Tuning a minibinder against an ABM domain protein

The target is an ABM domain-containing protein from Alphaproteobacteria, and the sequence used here may be just one domain of it. The binding site spans helices, strands and a proline-containing loop, with hydrophobic side chains in the middle and charged ones toward the edges.

The target sequence is: MSVTIILEIKAKPGTGSEIIDNLREVLPDTRRYDGCVGLKTYQNQENPDVIVLVEEFESREKYSKYLSWRQNTGVFDKLASKLQEPPSIRYFDLTDV

The starting design is a 70-residue minibinder: GEEEFREALAEMRRIDSSGKSPEEIRRELREAAERFLREHGSPENERRVRFVLWLYEQMIENLEAQERED

Co-folded model of the target and the binder:
């Protein structure tokens, strides 16, 4: 069964647009990664430094392999420099409503 | 520096892929992080290491969740 991931990033104050630019560069590779069904990225209207990605992967296992790949490429270390704390990740099932 | 951080990451990758139990992997990752920070502690390196440990925890949790689903 597929899994929906809601990833929330809290950038350092005033840096939300920098996060968006970084995501523009890396997300094409995410969309092509084995098991990625798709994703959409949202910016909070009241606090533009808060960004949410809503992603769908075929399984938690494939998402774990994706995370491992990103860690090995250094993309997450670069992201960490723009955050004061790790992102929030939540996992959901699709419902029929 | 950066060379020591890259070596710490390589050690953590070896621990993660070691085939040990999740609890052993979590412990060994924390110990590797503590060794690195003891010698190369800084606010920036603590932030980097905290992020790496968080990421490995997510990977472990995803595999455990998949196993329960299977």
């Amino acid at each position: 069964m597929s899994v929906t991931i809601i990833l929330e990033i809290k950038a350092k104050p005033g840096t939300g647009s920098e996060i968006i630019d970084n995501l523009r560069e890396v997300l094409p590779d995410t969309r092509r990664y084995d098991g990625c069904v798709g994703l959409k990225t949202y910016q909070n209207q009241e606090n533009p430094d808060v960004i949410v990605l809503v992603e769908e992967f075929e399984s938690r296992e494939k998402y774990s392999k994706y995370l491992s790949w990103r860690q090995n490429t250094g993309v997450f270390d670069k992201l960490a420099s723009k955050l004061q704390e790790p992102p929030s990740i939540r996992y959901f099932d699709l419902t029929d409503v | 520096g950066e060379e020591e951080f890259r070596e710490a990451l390589a050690e953590m990758r070896r621990i993660d892929s070691s085939g040990k139990s999740p609890e052993e992997i979590r412990r060994e990752l924390r110990e590797a992080a503590e060794r690195f920070l003891r010698e190369h502690g800084s606010p920036e390196n603590e932030r980097r290491v905290r992020f790496v440990l968080w990421l490995y925890e997510q990977m472990i949790e995803n595999l455990e969740a998949q196993e329960r689903e299977d």

All structures and outcomes here are computed rather than measured, so real binding may differ.

The binder works mostly through its third helix. Its Phe51, Trp54, Leu55 and Met59 cover the hydrophobic middle of the site. At one end, binder Arg48 forms a salt bridge with target Asp77, and at the other, binder Asn62 and Gln66 make hydrogen bonds around target Arg60. Each mutant is built on the current lead, the best design so far, and compared with it. All mutations are in the binder.

The first mutant, Gln58Trp with Met59His, is a far poorer predicted binder. In the starting design, Gln58 only grazes target Leu67, Ile89 and Tyr91, while Met59 lies against target Leu67 and Ser68. The mutant cannot be placed reliably on the target. Neighbouring rings may be hard to fit here, but either mutation could be responsible.

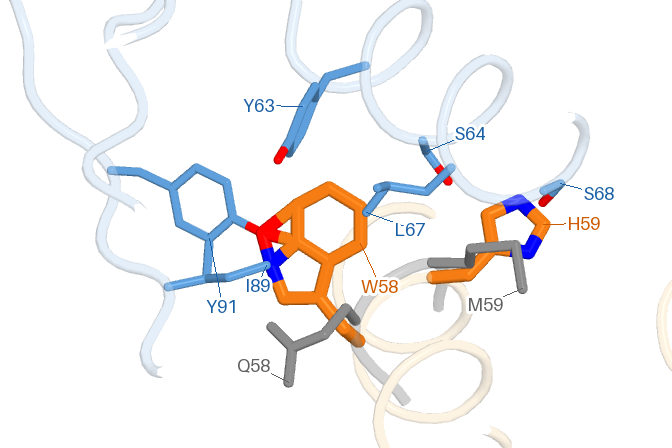
Gln58Trp and Met59His near target Leu67, Ser68, Ile89 and Tyr91, with old side chains in gray, new ones in orange and target residues in blue. Throughout, dashed lines are the polar contacts of just the one model drawn; the discussion ignores those that don't recur across predictions.

Phe5Tyr with Arg47Leu leaves predicted binding about the same. On the first helix, Tyr5 keeps the contact with target Asp77 and adds a hydrogen bond to it. Leu47 removes a positive charge near target Lys12 and rests against target Gln84 and Glu85. Both changes look helpful, yet they bring no clear gain and are not kept.

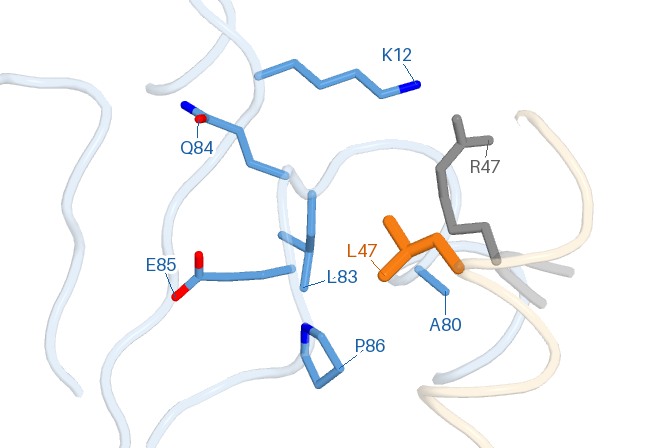
Arg47Leu beside target Lys12, Gln84 and Glu85.

Trp54Tyr gives a better predicted binder and becomes the current lead. Like the tryptophan, the tyrosine sits against target Pro86, Pro87 and Ile89, but it also hydrogen bonds to the backbone of Pro87 and Ile89, which may explain the gain. Nearby, binder Phe51 reaches target Leu79, and binder Val52 and Met59 reach target Gln71, while binder Leu55 loses touch with target Leu67 and Gln71.

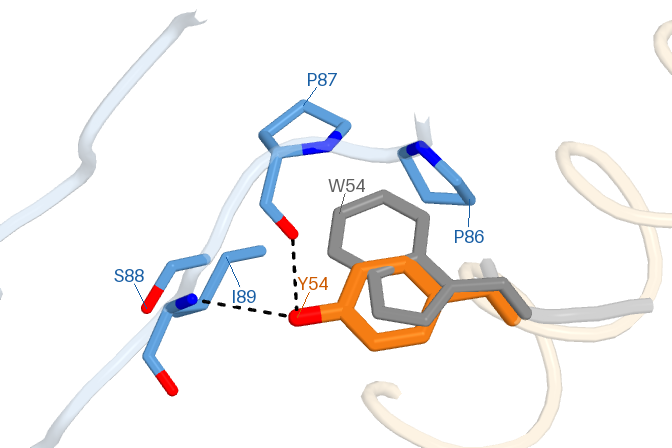
Trp54Tyr beside target Pro86, Pro87 and Ile89.

Adding Leu55Thr and Glu61Phe makes a better predicted binder, and both mutations are carried forward. The smaller Thr55 touches target Phe76 just as leucine did. Binder Glu61 hardly reached target Arg60, whereas Phe61 settles against target Tyr91. That aromatic contact could outweigh some packing lost at binder positions 58, 59 and 62, although neither mutation is tested alone.

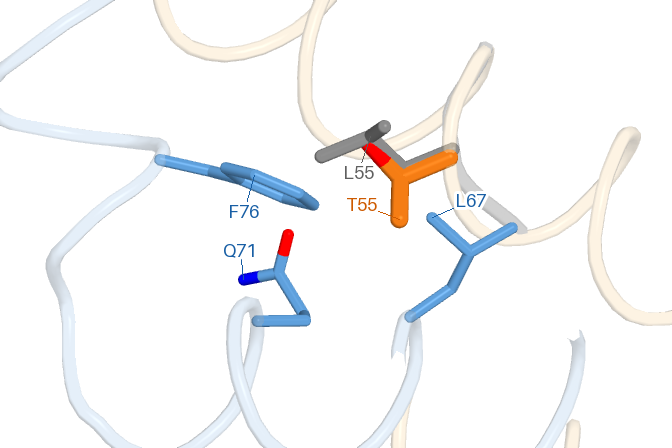
Leu55Thr with target Leu67, Gln71 and Phe76.

Phe5Tyr paired with Met59Ile makes little difference to predicted binding, so the lead stands. Tyr5 again hydrogen bonds to target Asp77. Ile59 reproduces what methionine did, packing against target Leu67 and Ser68 and keeping a backbone hydrogen bond to target Ser64, so a branched side chain seems acceptable here.

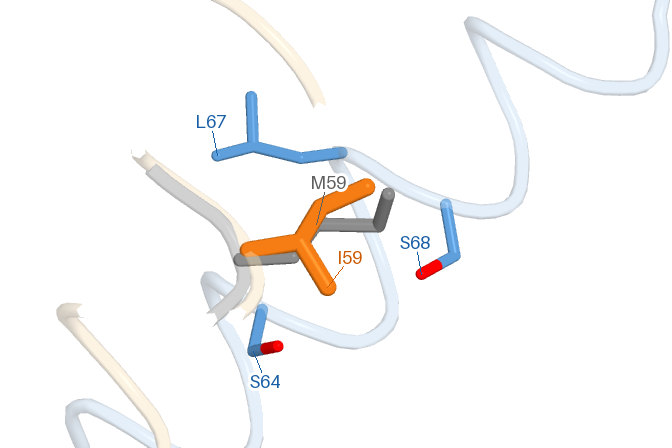
Met59Ile with target Ser64, Leu67 and Ser68.

The mutant carrying Asn62Glu and Glu69Ile is a much poorer predicted binder, with no dependable binding geometry. In the lead, Asn62 hydrogen bonds to target Arg60 and Tyr91, while Glu69 merely brushes target Met1. Position 62 is therefore the likelier cause: glutamate is longer and charged, and lacks the amide's ability to donate a hydrogen bond.

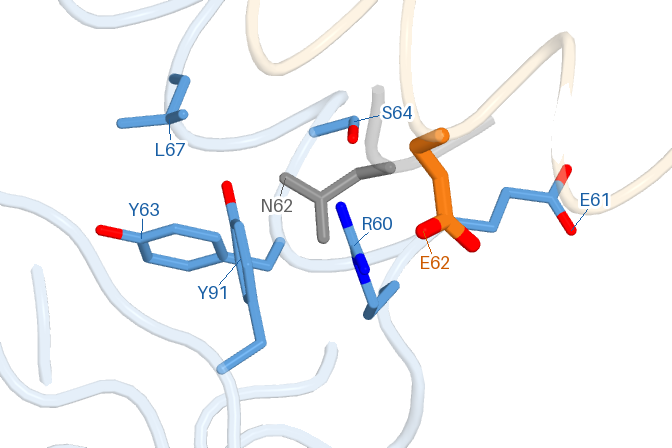
Asn62Glu among target Arg60, Ser64 and Tyr91.

Tyr56Asn with Gln66Glu also yields a far poorer predicted binder. The lead's Tyr56 leans on target Gln71, and its Gln66 hydrogen bonds to the backbone of target Arg60 and Glu61. The new contacts are too uncertain to read, but losing a ring while placing an acid beside target Glu61 could hurt at both spots.

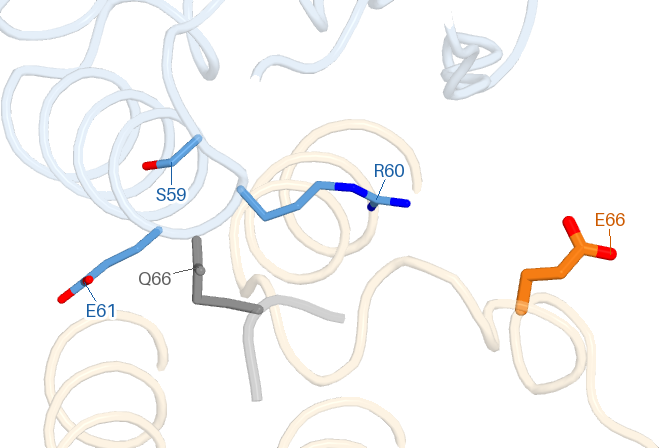
Gln66Glu, laid onto the lead's pose, near target Ser59, Arg60 and Glu61.

Glu44Asn is an equally good predicted binder, or nearly so, and is not adopted. Neither side chain makes lasting contact with the target from this part of the third helix. Binder Arg47 picks up a hydrogen bond to the backbone of target Leu83, with no evident benefit.

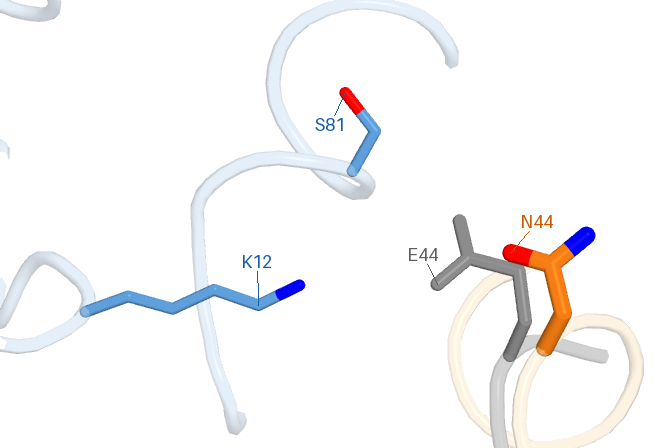
Glu44Asn with target Lys12 and Ser81.

With Gln58Glu alone, the design is a far poorer predicted binder. In the current lead, Gln58 packs against target Tyr91 and hydrogen bonds to it, whereas the mutant has no convincing placement. Glutamate is almost the same shape as glutamine, so the likely problem is a partly buried charge or the loss of a hydrogen bond donor.

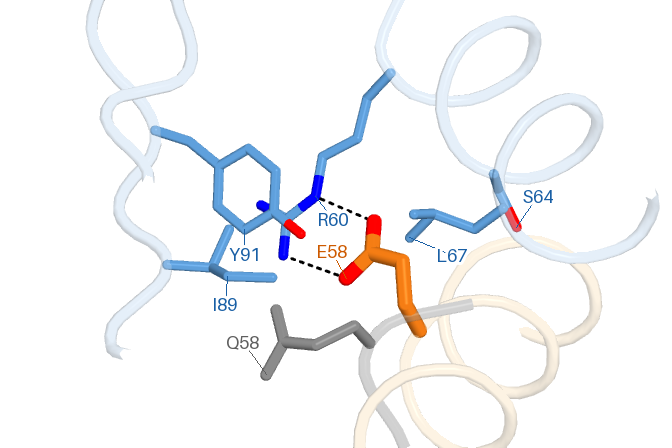
Gln58Glu near target Leu67, Ile89 and Tyr91.

Combining Met59Tyr and Leu63Gly produces a much poorer predicted binder, whose position on the target is unresolved. Tyrosine may be too bulky for the spot Met59 fills beside target Leu67 and Ser68. Glycine removes the side chain that covered target Glu61 and Ser64, and it also tends to destabilize helices.

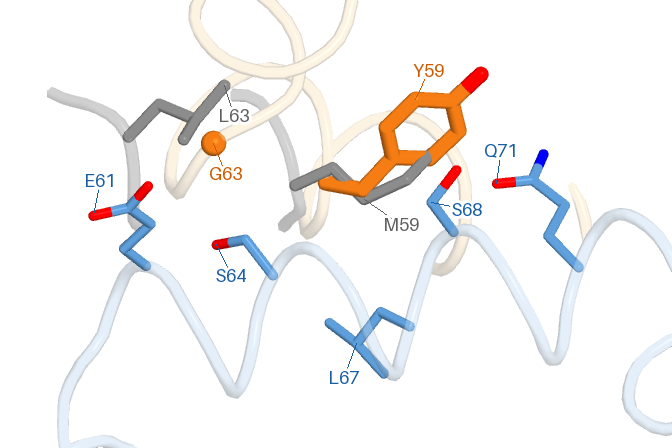
Met59Tyr and Leu63Gly with target Glu61, Ser64, Leu67 and Ser68.

Arg47Lys plus Arg48Gln is a far poorer predicted binder, again without a trustworthy complex. Lysine keeps the positive charge that sat near target Lys12, while glutamine cannot replace the salt bridge from Arg48 to target Asp77. The pair plausibly gives up an attraction while retaining a repulsion.

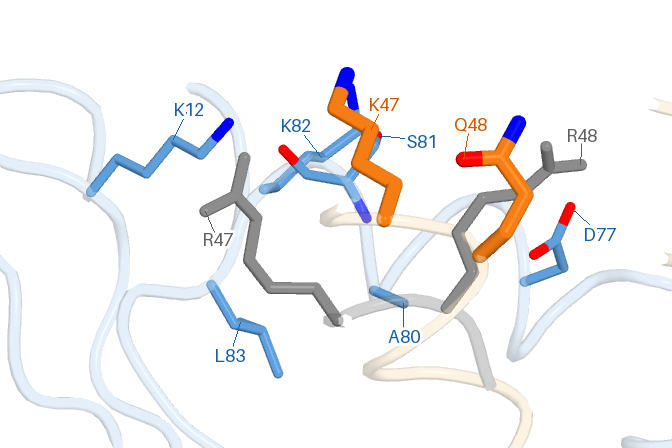
Arg47Lys and Arg48Gln, laid onto the lead's pose, near target Lys12 and Asp77.

Phe51Ser and Gln58Arg together make a much poorer predicted binder. The lead's Phe51 nestles among target Phe76, Leu79, Ala80, Leu83 and Pro87, a hydrophobic patch that serine is too small and polar to fill. Arginine brings a charge to where Gln58 met target Tyr91. Either change might explain why no clear bound arrangement emerges.

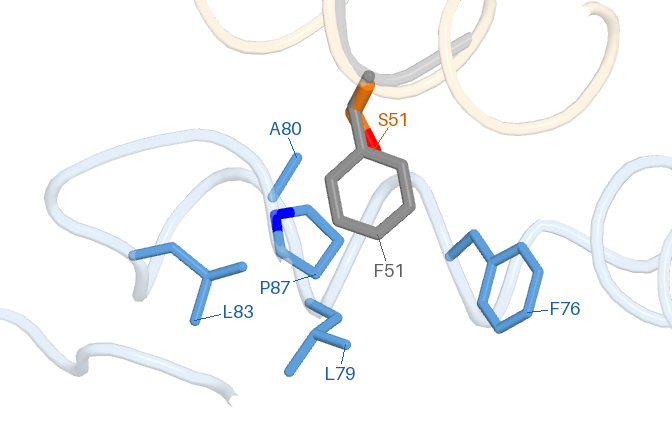
Phe51Ser, laid onto the lead's pose, among target Phe76, Leu79, Ala80, Leu83 and Pro87.

Phe51His with Met59Leu is likewise a far poorer predicted binder that cannot be positioned with confidence. Histidine keeps a ring at position 51, but a polar one, while leucine is a mild substitute for the methionine beside target Leu67. The hydrophobic patch probably needs more than a ring shape, though Leu59 may share the blame.

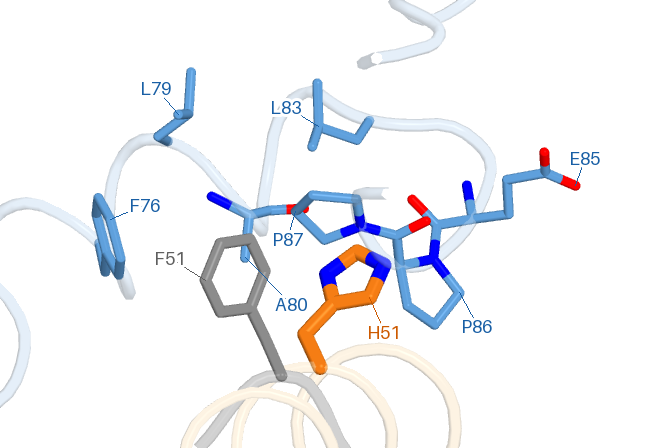
Phe51His among target Phe76, Leu79, Ala80, Leu83 and Pro87.

Tyr54Trp with Met59Ile is a better predicted binder and takes over as the current lead. Tyr54 was packing against target Pro87 and Ile89 and bonding to their backbone. The restored tryptophan keeps that packing and the bond to Pro87, and extends to target Leu7 and Pro86. Ile59 holds methionine's contacts, while binder Thr55 gains target Gln71 and binder Gln58 gains target Ile89.

Tryptophan lost to tyrosine earlier, but in the starting design it had neither the Leu7 contact nor the backbone bond. The preferred ring may thus depend on its neighbours, which now include Thr55 and Ile59. This mutant does not separate the effects of its two mutations.

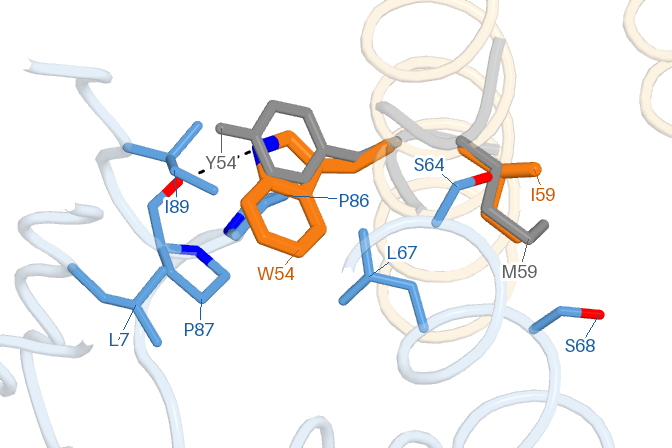
Tyr54Trp and Met59Ile with target Leu7, Leu67, Ser68, Pro86, Pro87 and Ile89.

Predicted binding is essentially unchanged by Phe61Tyr, and the lead keeps phenylalanine. Either ring lies against target Tyr91, and the added hydroxyl finds no partner on the target. Binder Thr55 loses its contact with target Gln71 at little apparent cost.

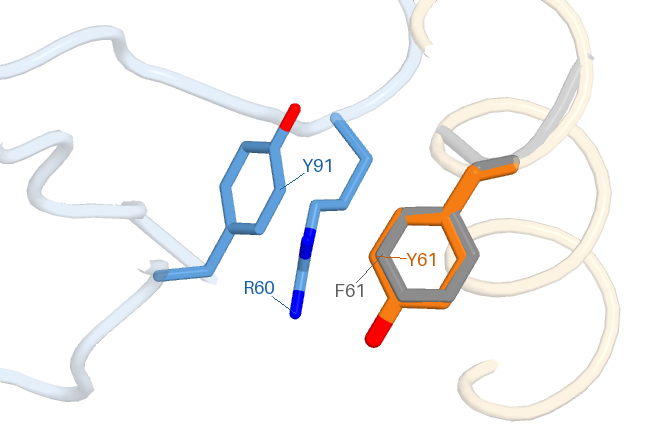
Phe61Tyr beside target Arg60 and Tyr91.

Ile59Val with Leu63Phe gives a poorer predicted binder. Valine preserves isoleucine's contacts, but Phe63 only skims target Ser64, where leucine packed against both Ser64 and Glu61 of the target. Binder Gln66 also loses its bond to the backbone of target Arg60, and binder Phe51 slips off target Leu79. This suggests an awkward fit for the ring, although the smaller valine may contribute.

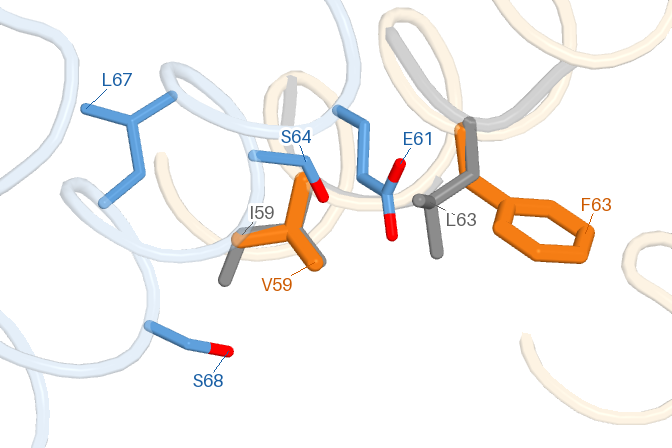
Ile59Val and Leu63Phe with target Glu61, Ser64, Leu67 and Ser68.

The Arg47Glu and Ala65Ser mutant is a comparable predicted binder and is not kept. Glu47 turns the like-charge encounter with target Lys12 into a salt bridge, and Ser65 touches target Arg60 as alanine did. Salt bridges at the edge of an interface compete with water, which may be why this one adds so little.

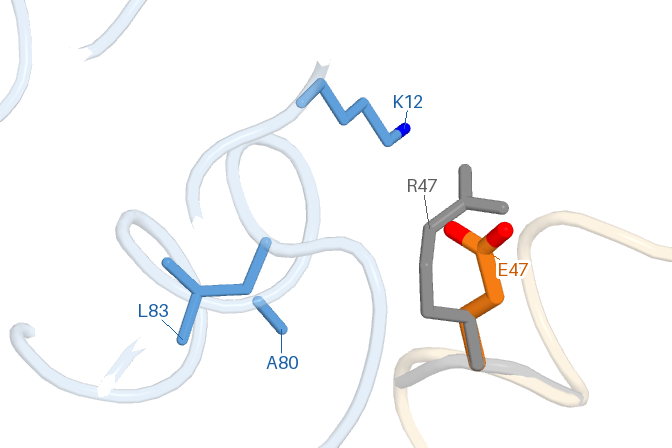
Arg47Glu near target Lys12, Ala80 and Leu83.

Gln66Arg is a poorer predicted binder. Arginine still packs against target Glu61 and gains a salt bridge with it, but gives up glutamine's hydrogen bonds to the backbone of target Arg60 and Glu61. Those bonds appear to be worth more than the charge pairing.

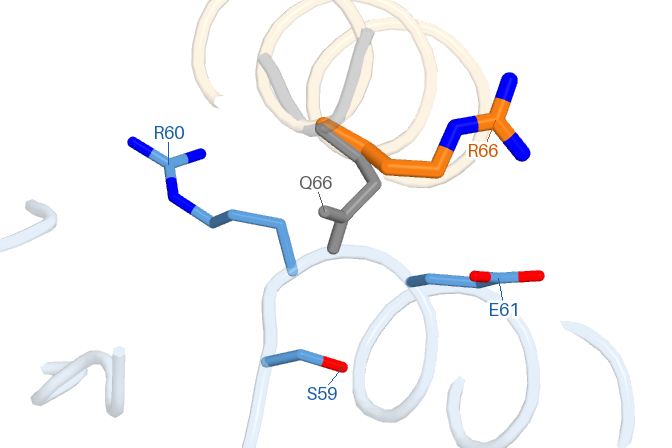
Gln66Arg beside target Ser59, Arg60 and Glu61.

The opposite charge, Gln66Glu, also makes a poorer predicted binder. Glutamate keeps the backbone bond to target Arg60 and packs against that residue, but loses the bond to target Glu61 and sits near its negative charge. The setback is smaller than when Tyr56Asn accompanied it, hinting that Tyr56 matters too, though the lead was different then.

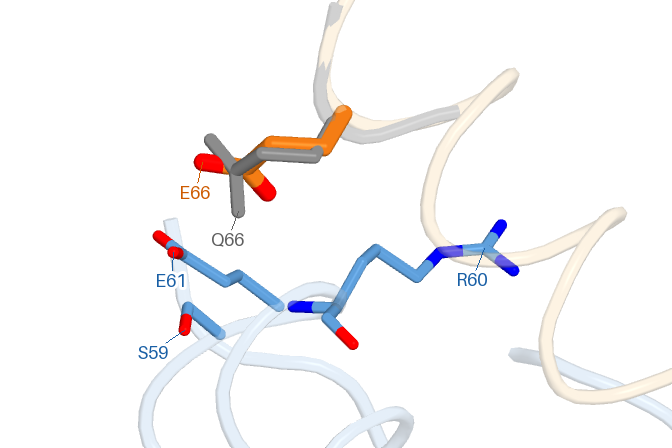
Gln66Glu beside target Ser59, Arg60 and Glu61.

The best design overall is the lead that emerged from Tyr54Trp with Met59Ile. Since position 54 returns to tryptophan, it differs from the start only by Leu55Thr, Met59Ile and Glu61Phe. It is a far better predicted binder than the starting design, and its interface is modelled with confidence.

Its sequence is: GEEEFREALAEMRRIDSSGKSPEEIRRELREAAERFLREHGSPENERRVRFVLWTYEQIIFNLEAQERED

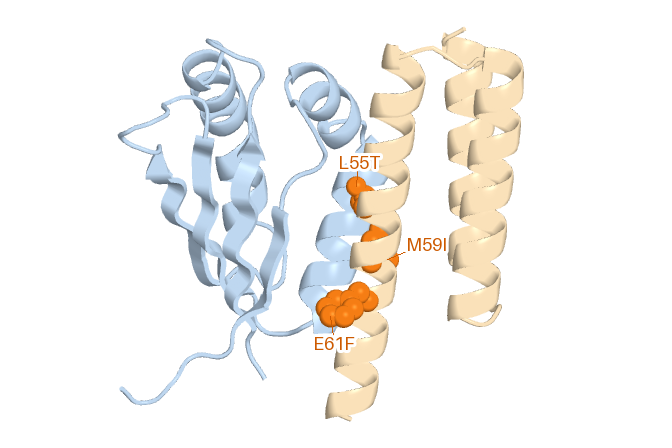
The whole final complex, with the target in pale blue, the binder in pale orange and side chains that differ from the start as orange spheres.

Against this target, the predictions favor a helix with a hydrophobic centre and well-placed neutral amides. Binder position 51 suits a nonpolar ring in the patch around target Phe76. Position 54 suits an aromatic that can also hydrogen bond to the target backbone at Pro87, with the choice of tryptophan or tyrosine apparently depending on context. The favored combination also has threonine at 55, isoleucine or methionine at 59, leucine at 63, and phenylalanine or tyrosine at 61 against target Tyr91.

Among the polar positions, the predictions favor keeping binder Gln58, Asn62 and Gln66 for their hydrogen bonds, and Arg48 for its salt bridge with target Asp77. The clearest things to avoid are an acid at 58 and either charge at 66. Paired mutations also warn, less directly, against polar residues at 51, bulky rings at 59, an acid at 62, glycine or phenylalanine at 63, and the loss of Arg48 or Tyr56. Binder positions 5, 44, 47 and 65 tolerate some change, but the extra polar contacts those changes create bring no clear gain in predicted binding.